# Fitting an antibody to bacterial SdhE

A phenylalanine on a helix, with hydrophobic neighbours and acidic residues nearby, marked the site for this antibody Fv on the bacterial FAD assembly factor SdhE. All structures and effects on binding described here came from computational prediction, not from experiment.

Target sequence: MTGTTRSSAGLDARRRRILYRSWHRGTREMDLLMGRFADKLIADMSDEDVADFEQLIEVEDPDLFGWLASGIPAPEYDTPIFHRFRQFQMSGEGVPDL

Starting antibody: VH: EVQLQESGPSLVKPSQTLSLTCSVTGDSVTSQFWSWIRKFPGNKLEYMGYILFGGLTYYHPSLKSRISITRDTSKNQYYLQLNSVTTEDTATYYCASANGDVWGAGTTVTVSS VL: DIVLTQSPATLSVTPGDSVSLSCRASQSVRKYLHWYQQKSHESPRLLIKYTPEKLSGIPSRFSGSGSGTDFTLSINSVETEDFGMYFCQQSYGFIFTFGGGTKLEIK

Backbone model:
């Protein structure tokens, strides 16, 4: 049901894998939240942001959901990319509300 | 410092719509997940649902056909609407942060003719 | 949805007794189980989040244990202010649910 709306053309192998994993987390809700973020931003992430995002997508959904709610992730996930991810969700771009 | 205050009617007739307001102070209604929870006579709690920043909602399956949780960012409030109430909806209704840290004092609603 | 079954429904004790309250989940909720206390005429109070993390200000006599499907709230040496209702709640699924509650009452 869910799936990427962007082409993977022009992405290196690492970014293509991350984009795929962002959409295939195992729950529909988190696939949408994470996948839409990746669709928009993966091509423009720095290598440092890609590394941080790569570890973020492996976080279990209940932990990630709790961090989105509180704004306070575990210390190793307290990165610019986490806060950008949260800001994206706060703006409503990651959530179908229109 | 975050405070939640429920408001709305204390008496609603069967088949009508119950509408409650939660006023949020000390935090933005868009910055957290906000919940409605009720306590029935007999001391049973039911997690009715919650609303995320961005407007997405999750509802208890038993209520999904008649519950609505919405928000108004300009008033810093979120709302419960429960349609087609019966006497079984008589309860104390709480607004709360979804992580359970902050609760309103609760408002008791009786559904009776 | 995930069903939480609390037992016993009622536990009658004398102050100073130590007690254990059980919460069993219909499927694994891993660590994502929380415990609340609710005294008469008060709002629920979160005691333990993500078992076994105790919130600030919660007395040392309260402790939570377990993971997966079987969870326990322990109260060592019950005090008179501890009587009331205790609920478990899970946040593993996106549809949060409460257990049926255990009433802790004076014998």
């Amino acid at each position: 049901m869910t799936g990427t709306t962007r082409s993977s053309a022009g992405l290196d192998a690492r970014r293509r894998r991350i984009l795929y994993r962002s959409w295939h987390r195992g729950t529909r809700e988190m696939d949408l939240l994470m996948g839409r973020f990746a669709d928009k931003l993966i091509a423009d992430m720095s290598d440092e942001d890609v590394a941080d995002f790569e570890q973020l997508i492996e976080v279990e959904d209940p932990d990630l959901f709790g961090w989105l709610a509180s704004g306070i992730p575990a210390p190793e996930y307290d990165t610019p990319i986490f806060h950008r991810f949260r800001q994206f969700q706060m703006s409503g771009e990651g959530v179908p509300d229109l | 410092e975050v405070q939640l205050q429920e408001s709305g009617p204390s008496l609603v007739k069967p088949s009508q719509t119950l509408s409650l307001t939660c006023s949020v102070t000390g935090d933005s209604v868009t910055s957290q997940f906000w919940s409605w929870i009720r306590k029935f006579p007999g001391n049973k709690l039911e997690y009715m649902g919650y609303i995320l920043f961005g407007g997405l909602t999750y509802y208890h399956p038993s209520l999904k056909s008649r519950i609505s949780i919405t928000r108004d960012t300009s008033k810093n409030q979120y709302y419960l609407q429960l349609n087609s109430v019966t006497t079984e909806d008589t309860a104390t209704y709480y607004c709360a942060s979804a992580n359970g840290d902050v609760w309103g004092a609760g408002t008791t609603v009786t559904v009776s003719s | 949805d995930i069903v939480l079954t609390q037992s016993p429904a009622t536990l009658s004790v004398t102050p100073g007794d130590s007690v254990s309250l059980s919460c069993r989940a219909s499927q694994s909720v891993r660590k994502y189980l929380h415990w609340y206390q609710q005294k008469s005429h008060e709002s629920p109070r979160l005691l333990i989040k993500y078992t076994p993390e105790k919130l600030s200000g919660i007395p040392s006599r309260f402790s939570g244990s377990g993971s997966g499907t079987d969870f326990t709230l322990s109260i060592n040496s019950v005090e008179t202010e501890d009587f009331g209702m205790y609920f478990c709640q899970q946040s593993y699924g996106f549809i949060f649910t409460f257990g049926g509650g255990t009433k802790l009452e004076i014998k």

Numbering is sequential along each chain. Antibody residues are labelled heavy or light, and unlabelled residues belong to SdhE.

That phenylalanine, F65, initially lay among heavy F33, heavy Y50, heavy L52 and light F94. Each candidate was built from, and compared with, the incumbent, the best design up to that point.

## Heavy F33→I, heavy F53→Y and light K31→S

Heavy F33 rested against F65 and A69, heavy F53 against L68, Q89 and M90, and light K31 formed a salt bridge with D63. With all three replaced, predicted affinity fell sharply. The complex could not be modelled reliably, and no single mutation could be blamed.

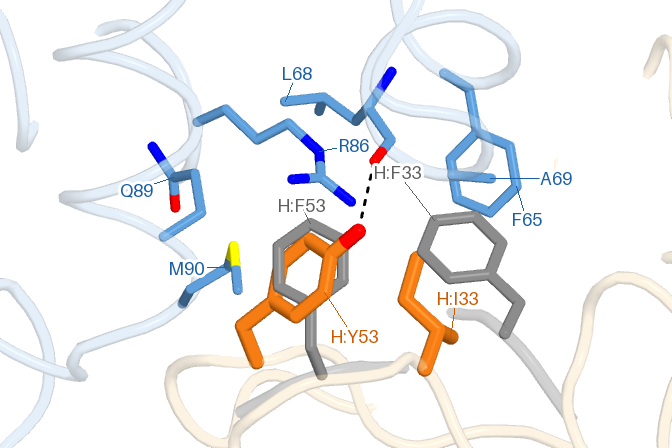
Heavy F53→Y and F33→I near target F65, L68 and M90, with old side chains gray, new ones orange and target residues blue. The close-ups each come from a single predicted structure, whose polar contacts are dashed; the text goes by what most predictions agree on, which may be fewer bonds.

## Heavy F53→S and light R30→S

Serines replaced the ring beside L68 and M90 and the arginine paired with E60. Predicted affinity decreased. The antibody's placement was uncertain, though lost hydrophobic contact and lost charge pairing were both plausible causes.

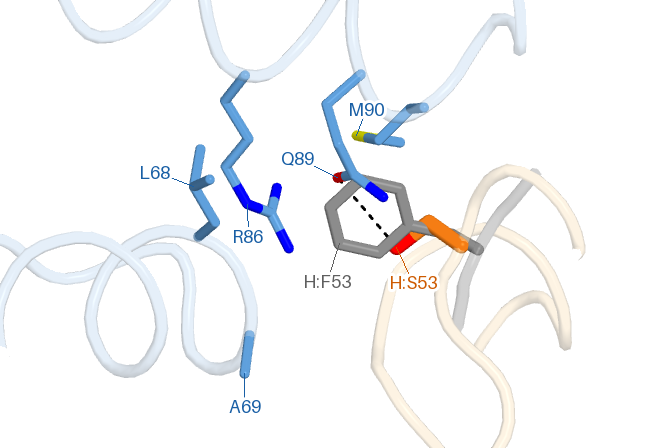
Heavy F53→S beside target L68, Q89 and M90.

## Light Y32→H, S91→W and F94→K

Light Y32 lay against P62 and hydrogen-bonded to D63, light S91 grazed P62, and light F94 contacted T27, E29, M30 and F65. This candidate lowered predicted affinity and gave no dependable structure. Bringing a lysine beside M30 and F65 may have contributed.

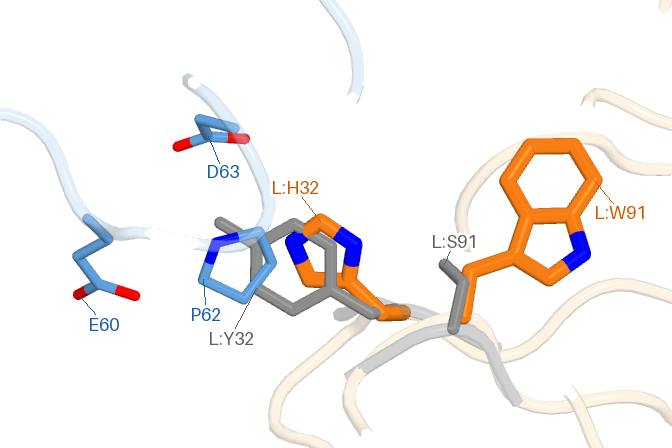
Light Y32→H and S91→W, overlaid on the earlier pose, near target P62 and D63.

## Heavy F53→N

A small amide replaced the ring touching L68, Q89 and M90. Predicted affinity fell. No clear binding geometry emerged, but the starting interface probably relied on that ring's nonpolar surface.

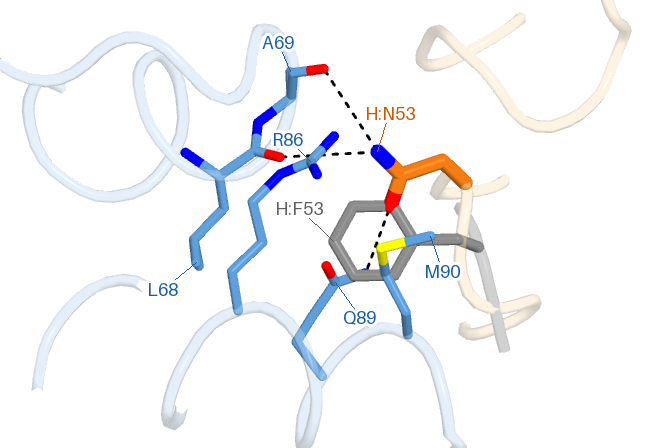
Heavy F53→N facing target L68, Q89 and M90.

## Heavy F33→Y

This mutation added a hydroxyl to the ring against F65 and A69. The result was a decrease in predicted affinity. The pose was unresolved, so I could only suspect that the hydroxyl lacked room or a polar partner.

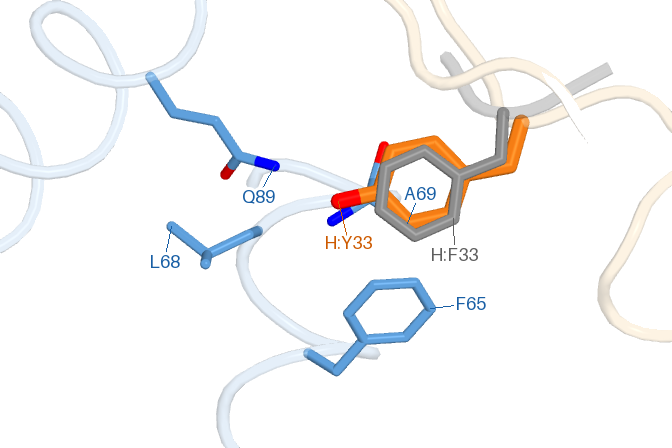
Heavy F33→Y beside target F65, L68 and A69.

## Heavy G55→D and Y58→T

Heavy G55 had no persistent contact, while heavy Y58 leaned on E29. Predicted affinity rose, and both mutations were carried forward. Heavy T58 hydrogen-bonded to E29, heavy L52 reached E29 too, and heavy L56 met L32 and L33. Heavy D55 found no lasting partner. The smaller threonine may have let the loop settle closer, although neither mutation was tested alone.

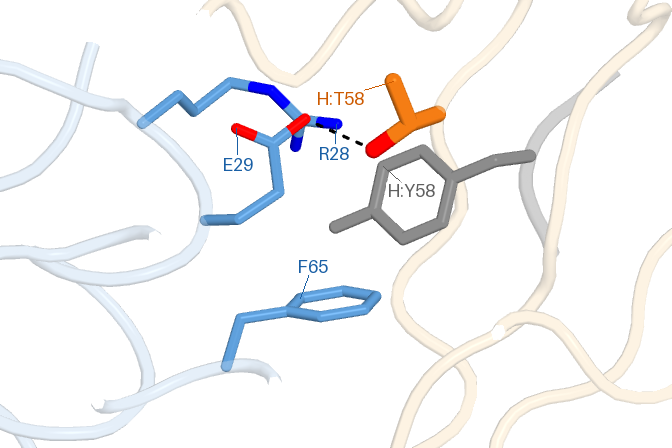
Heavy Y58→T with target R28, E29 and F65.

## Light Y50→L

The tyrosine exchanged here only brushed P62 and G66. Predicted affinity was essentially unchanged, and the incumbent stayed. Leucine made no consistent contact, suggesting that the ring had contributed little.

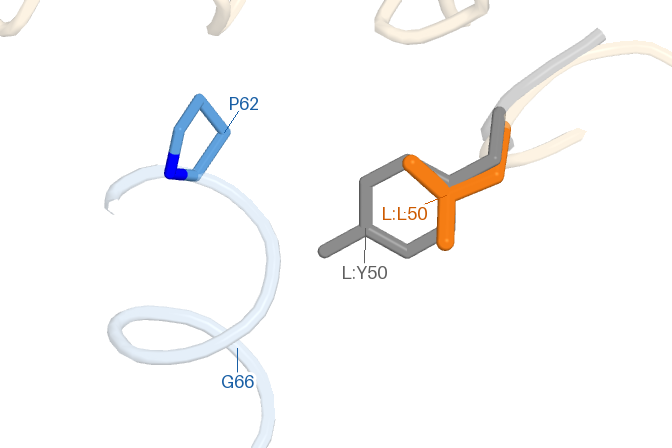
Light Y50→L near target P62 and G66.

## Heavy S31→N and F33→W

Heavy S31 made a backbone hydrogen bond to R86, and heavy F33 by now touched L68 as well as F65 and A69. Predicted affinity fell steeply. Tryptophan kept those neighbours, but heavy N31 lost hold of the target. The larger ring perhaps displaced its own loop.

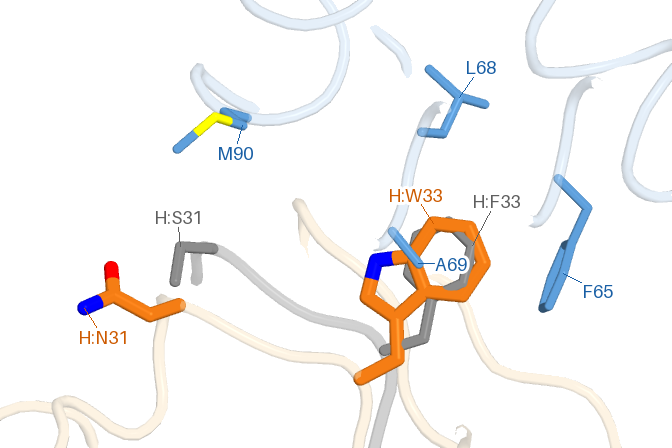
Heavy F33→W and S31→N near target F65, L68, A69 and M90.

## Heavy F53→N and D55→E

Heavy F53 sat against L68, R86, Q89 and M90, whereas heavy D55 had no regular partner. Predicted affinity held about level, and neither mutation was kept. Heavy N53 merely skimmed L33, Q89 and G92, but heavy F33 reached M90 and heavy R71 hydrogen-bonded to the M90 backbone. These gains may have offset a loss that had been costly in the starting antibody.

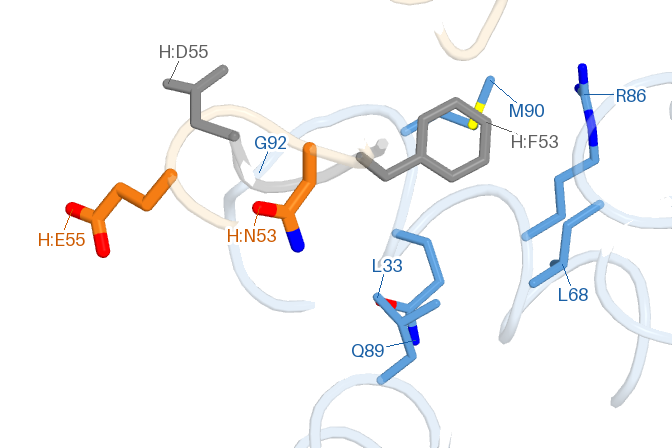
Heavy F53→N and D55→E near target L33, Q89 and M90.

## Heavy Y50→E, heavy F53→W and light K31→R

Heavy Y50 contacted F65, heavy F53 covered the patch around L68 and M90, and light K31 paired with D63. A large fall in predicted affinity followed. The model gave no trustworthy placement; a carboxylate beside F65 was one possible cause.

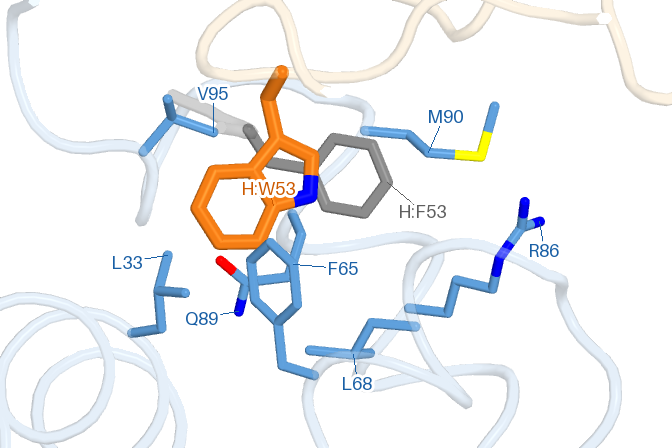
Heavy F53→W among target L68, R86, Q89 and M90.

## Heavy L56→I

The leucine lying against L32 and L33 became its β-branched isomer. Predicted affinity increased, making this candidate the incumbent. Heavy I56 retained both neighbours and added E29, so its shape probably fitted this helix more closely.

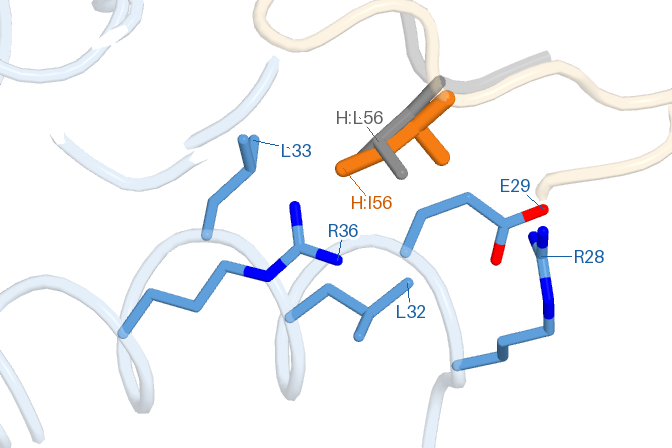
Heavy L56→I against target E29, L32 and L33.

## Light Y32→R and Y92→G

Light Y32 engaged P62 and D63, while light Y92 made only glancing contact with P62. Without these tyrosines, predicted affinity decreased greatly. The geometry was too uncertain to interpret, but a positive charge offered to this acidic edge apparently did not make up for the lost rings.

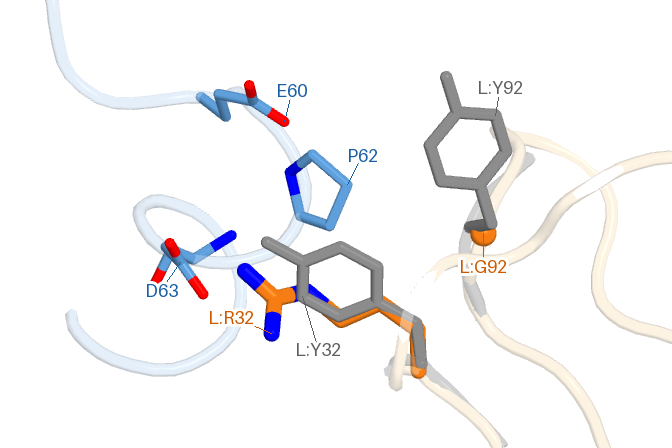
Light Y32→R and Y92→G, overlaid on the earlier pose, near target E60, P62 and D63.

## Light Y32→V and Y50→N

These mutations removed the ring hydrogen-bonded to D63 and the one brushing P62 and G66. Predicted affinity fell. Neither replacement held a contact, and the links from light K31 to D63 and heavy S31 to R86 disappeared, although light R30 paired with D63 and light Y92 settled against P62. Since light Y50 had tolerated leucine, losing light Y32 was the likelier cause.

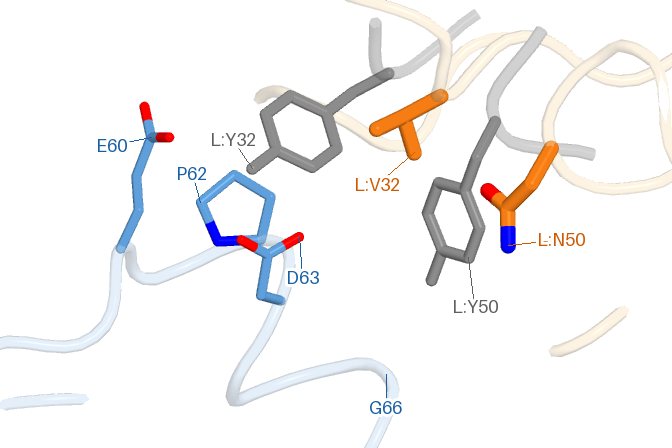
Light Y32→V and Y50→N beside target P62, D63 and G66.

## Heavy S31→Q, L52→R and T57→H

Heavy S31 and T57 made backbone hydrogen bonds to R86 and R28 respectively, and heavy L52 touched E29 and F65. Predicted affinity fell a long way. Heavy Q31 kept its bond and heavy R52 formed a salt bridge with E29, but heavy H57 disengaged. Heavy I56 traded E29 and L32 for V95, and heavy F53 left L68. The disrupted packing probably outweighed the new charge pair.

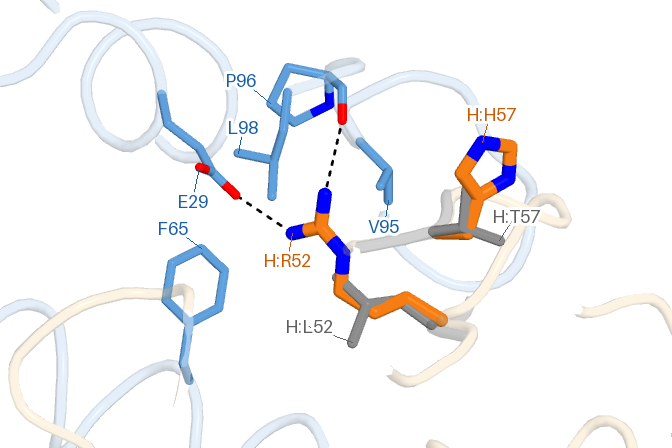
Heavy L52→R and T57→H near target E29, F65 and V95, with the old binder overlaid on the new pose.

## Heavy F33→W

This time the ring against F65, L68 and A69 was enlarged alone. Predicted affinity decreased sharply. Tryptophan added contact with M90 and a hydrogen bond to the Q89 backbone, but the antibody shifted. Despite further gains elsewhere, heavy S31 lost R86, heavy L52 lost E29 and heavy F53 lost L68. The indole seemed too bulky for the original fit.

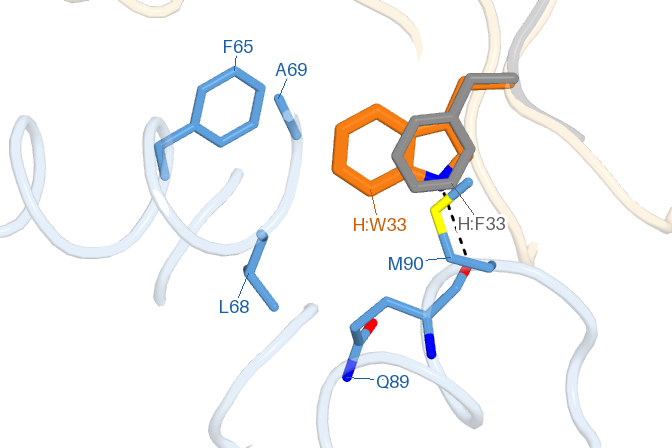
Heavy F33→W near target F65, Q89 and M90, with the old binder overlaid on the new pose.

## Heavy S31→N, heavy N99→T and light Y92→L

Heavy S31 had its backbone bond to R86, heavy N99 had no stable contact, and light Y92 grazed P62. Predicted affinity rose, and all three mutations entered the incumbent. Heavy N31 kept the bond and reached M90, heavy T99 met F65, and heavy Q32 gained A69, while light L92 stayed marginal. Broader packing was the likely benefit, though the credit could not be divided.

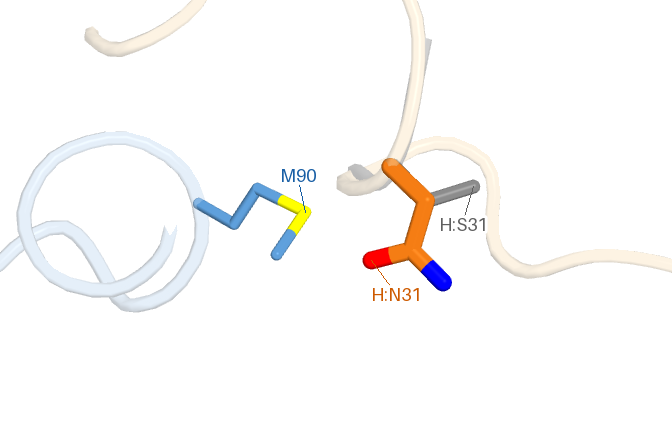
Heavy S31→N beside target M90.

## Heavy F53→N, light K31→N and light Y32→F

Heavy F53 touched L68, Q89 and M90, and both light residues made polar bonds to D63. The combination decreased predicted affinity. Light F32 preserved the ring contacts, but both bonds to D63 vanished and heavy N53 scarcely reached the target. Heavy N31 and Q32 also lost packing. New contacts, including a salt bridge from heavy D55 to R36, apparently could not compensate.

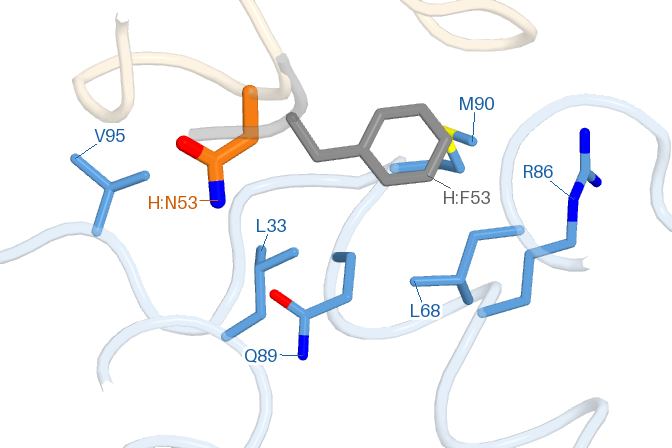
Heavy F53→N among target L33, Q89, M90 and V95.

## Heavy F33→K, F53→Y and G54→T

The two phenylalanines covered the surface around F65, L68 and M90, while heavy G54 lightly touched R36, Q89 and V95. Predicted affinity fell heavily. There was no reliable complex to inspect, but burying a lysine in that hydrophobic patch would probably have been costly.

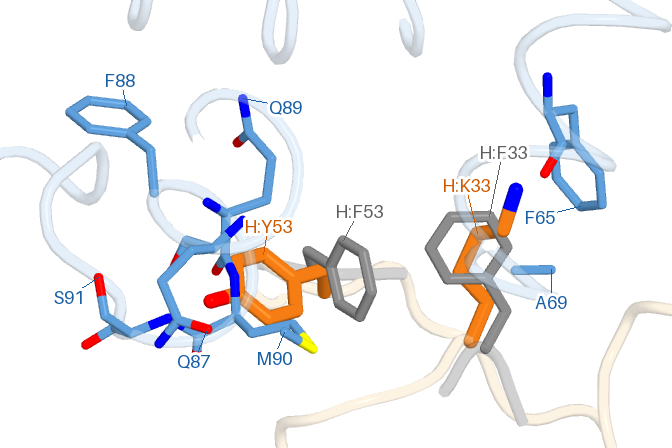
Heavy F53→Y and F33→K, overlaid on the earlier pose, near target F65, A69 and M90.

## The final design and what SdhE wanted

The best design combined heavy S31→N, G55→D, L56→I, Y58→T and N99→T with light Y92→L. Its predicted affinity was far above that of the start, and its interface was modelled with confidence.

Final antibody: VH: EVQLQESGPSLVKPSQTLSLTCSVTGDSVTNQFWSWIRKFPGNKLEYMGYILFGDITTYHPSLKSRISITRDTSKNQYYLQLNSVTTEDTATYYCASATGDVWGAGTTVTVSS VL: DIVLTQSPATLSVTPGDSVSLSCRASQSVRKYLHWYQQKSHESPRLLIKYTPEKLSGIPSRFSGSGSGTDFTLSINSVETEDFGMYFCQQSLGFIFTFGGGTKLEIK

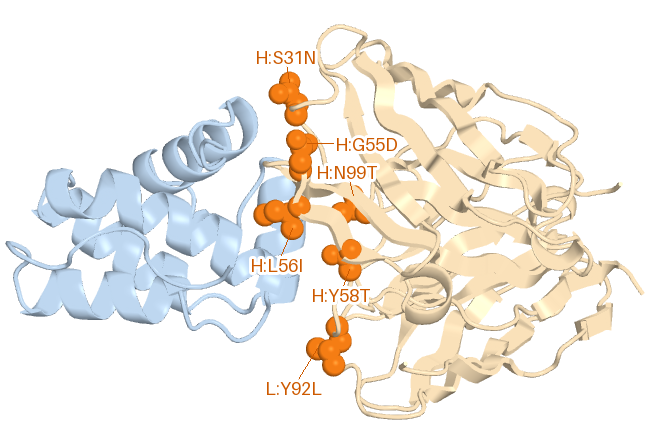
The final complex, with SdhE pale blue, the antibody pale orange and side chains that differ from the start as orange spheres.

The predictions favored an uncharged, largely hydrophobic enclosure for F65, built from heavy F33, Y50, L52 and T99 and light F94 and F96. Heavy position 33 preferred phenylalanine even to tyrosine or tryptophan. Heavy F53 suited the L68 and M90 patch, although asparagine was tolerated in one setting.

Along the helix carrying E29, L32 and L33, the models favored isoleucine at heavy 56 and, alongside heavy D55, a small hydrogen-bonding threonine at heavy 58. At the acidic edge, they favored keeping light R30 opposite E60, and light K31 and Y32 opposite D63. Light Y50 appeared more forgiving.

The changes to avoid, by these predictions, were extra bulk at heavy 33, charged side chains around F65 and loss of the polar bonds to D63. An added hydrogen bond or salt bridge did not rescue candidates whose surrounding packing came apart.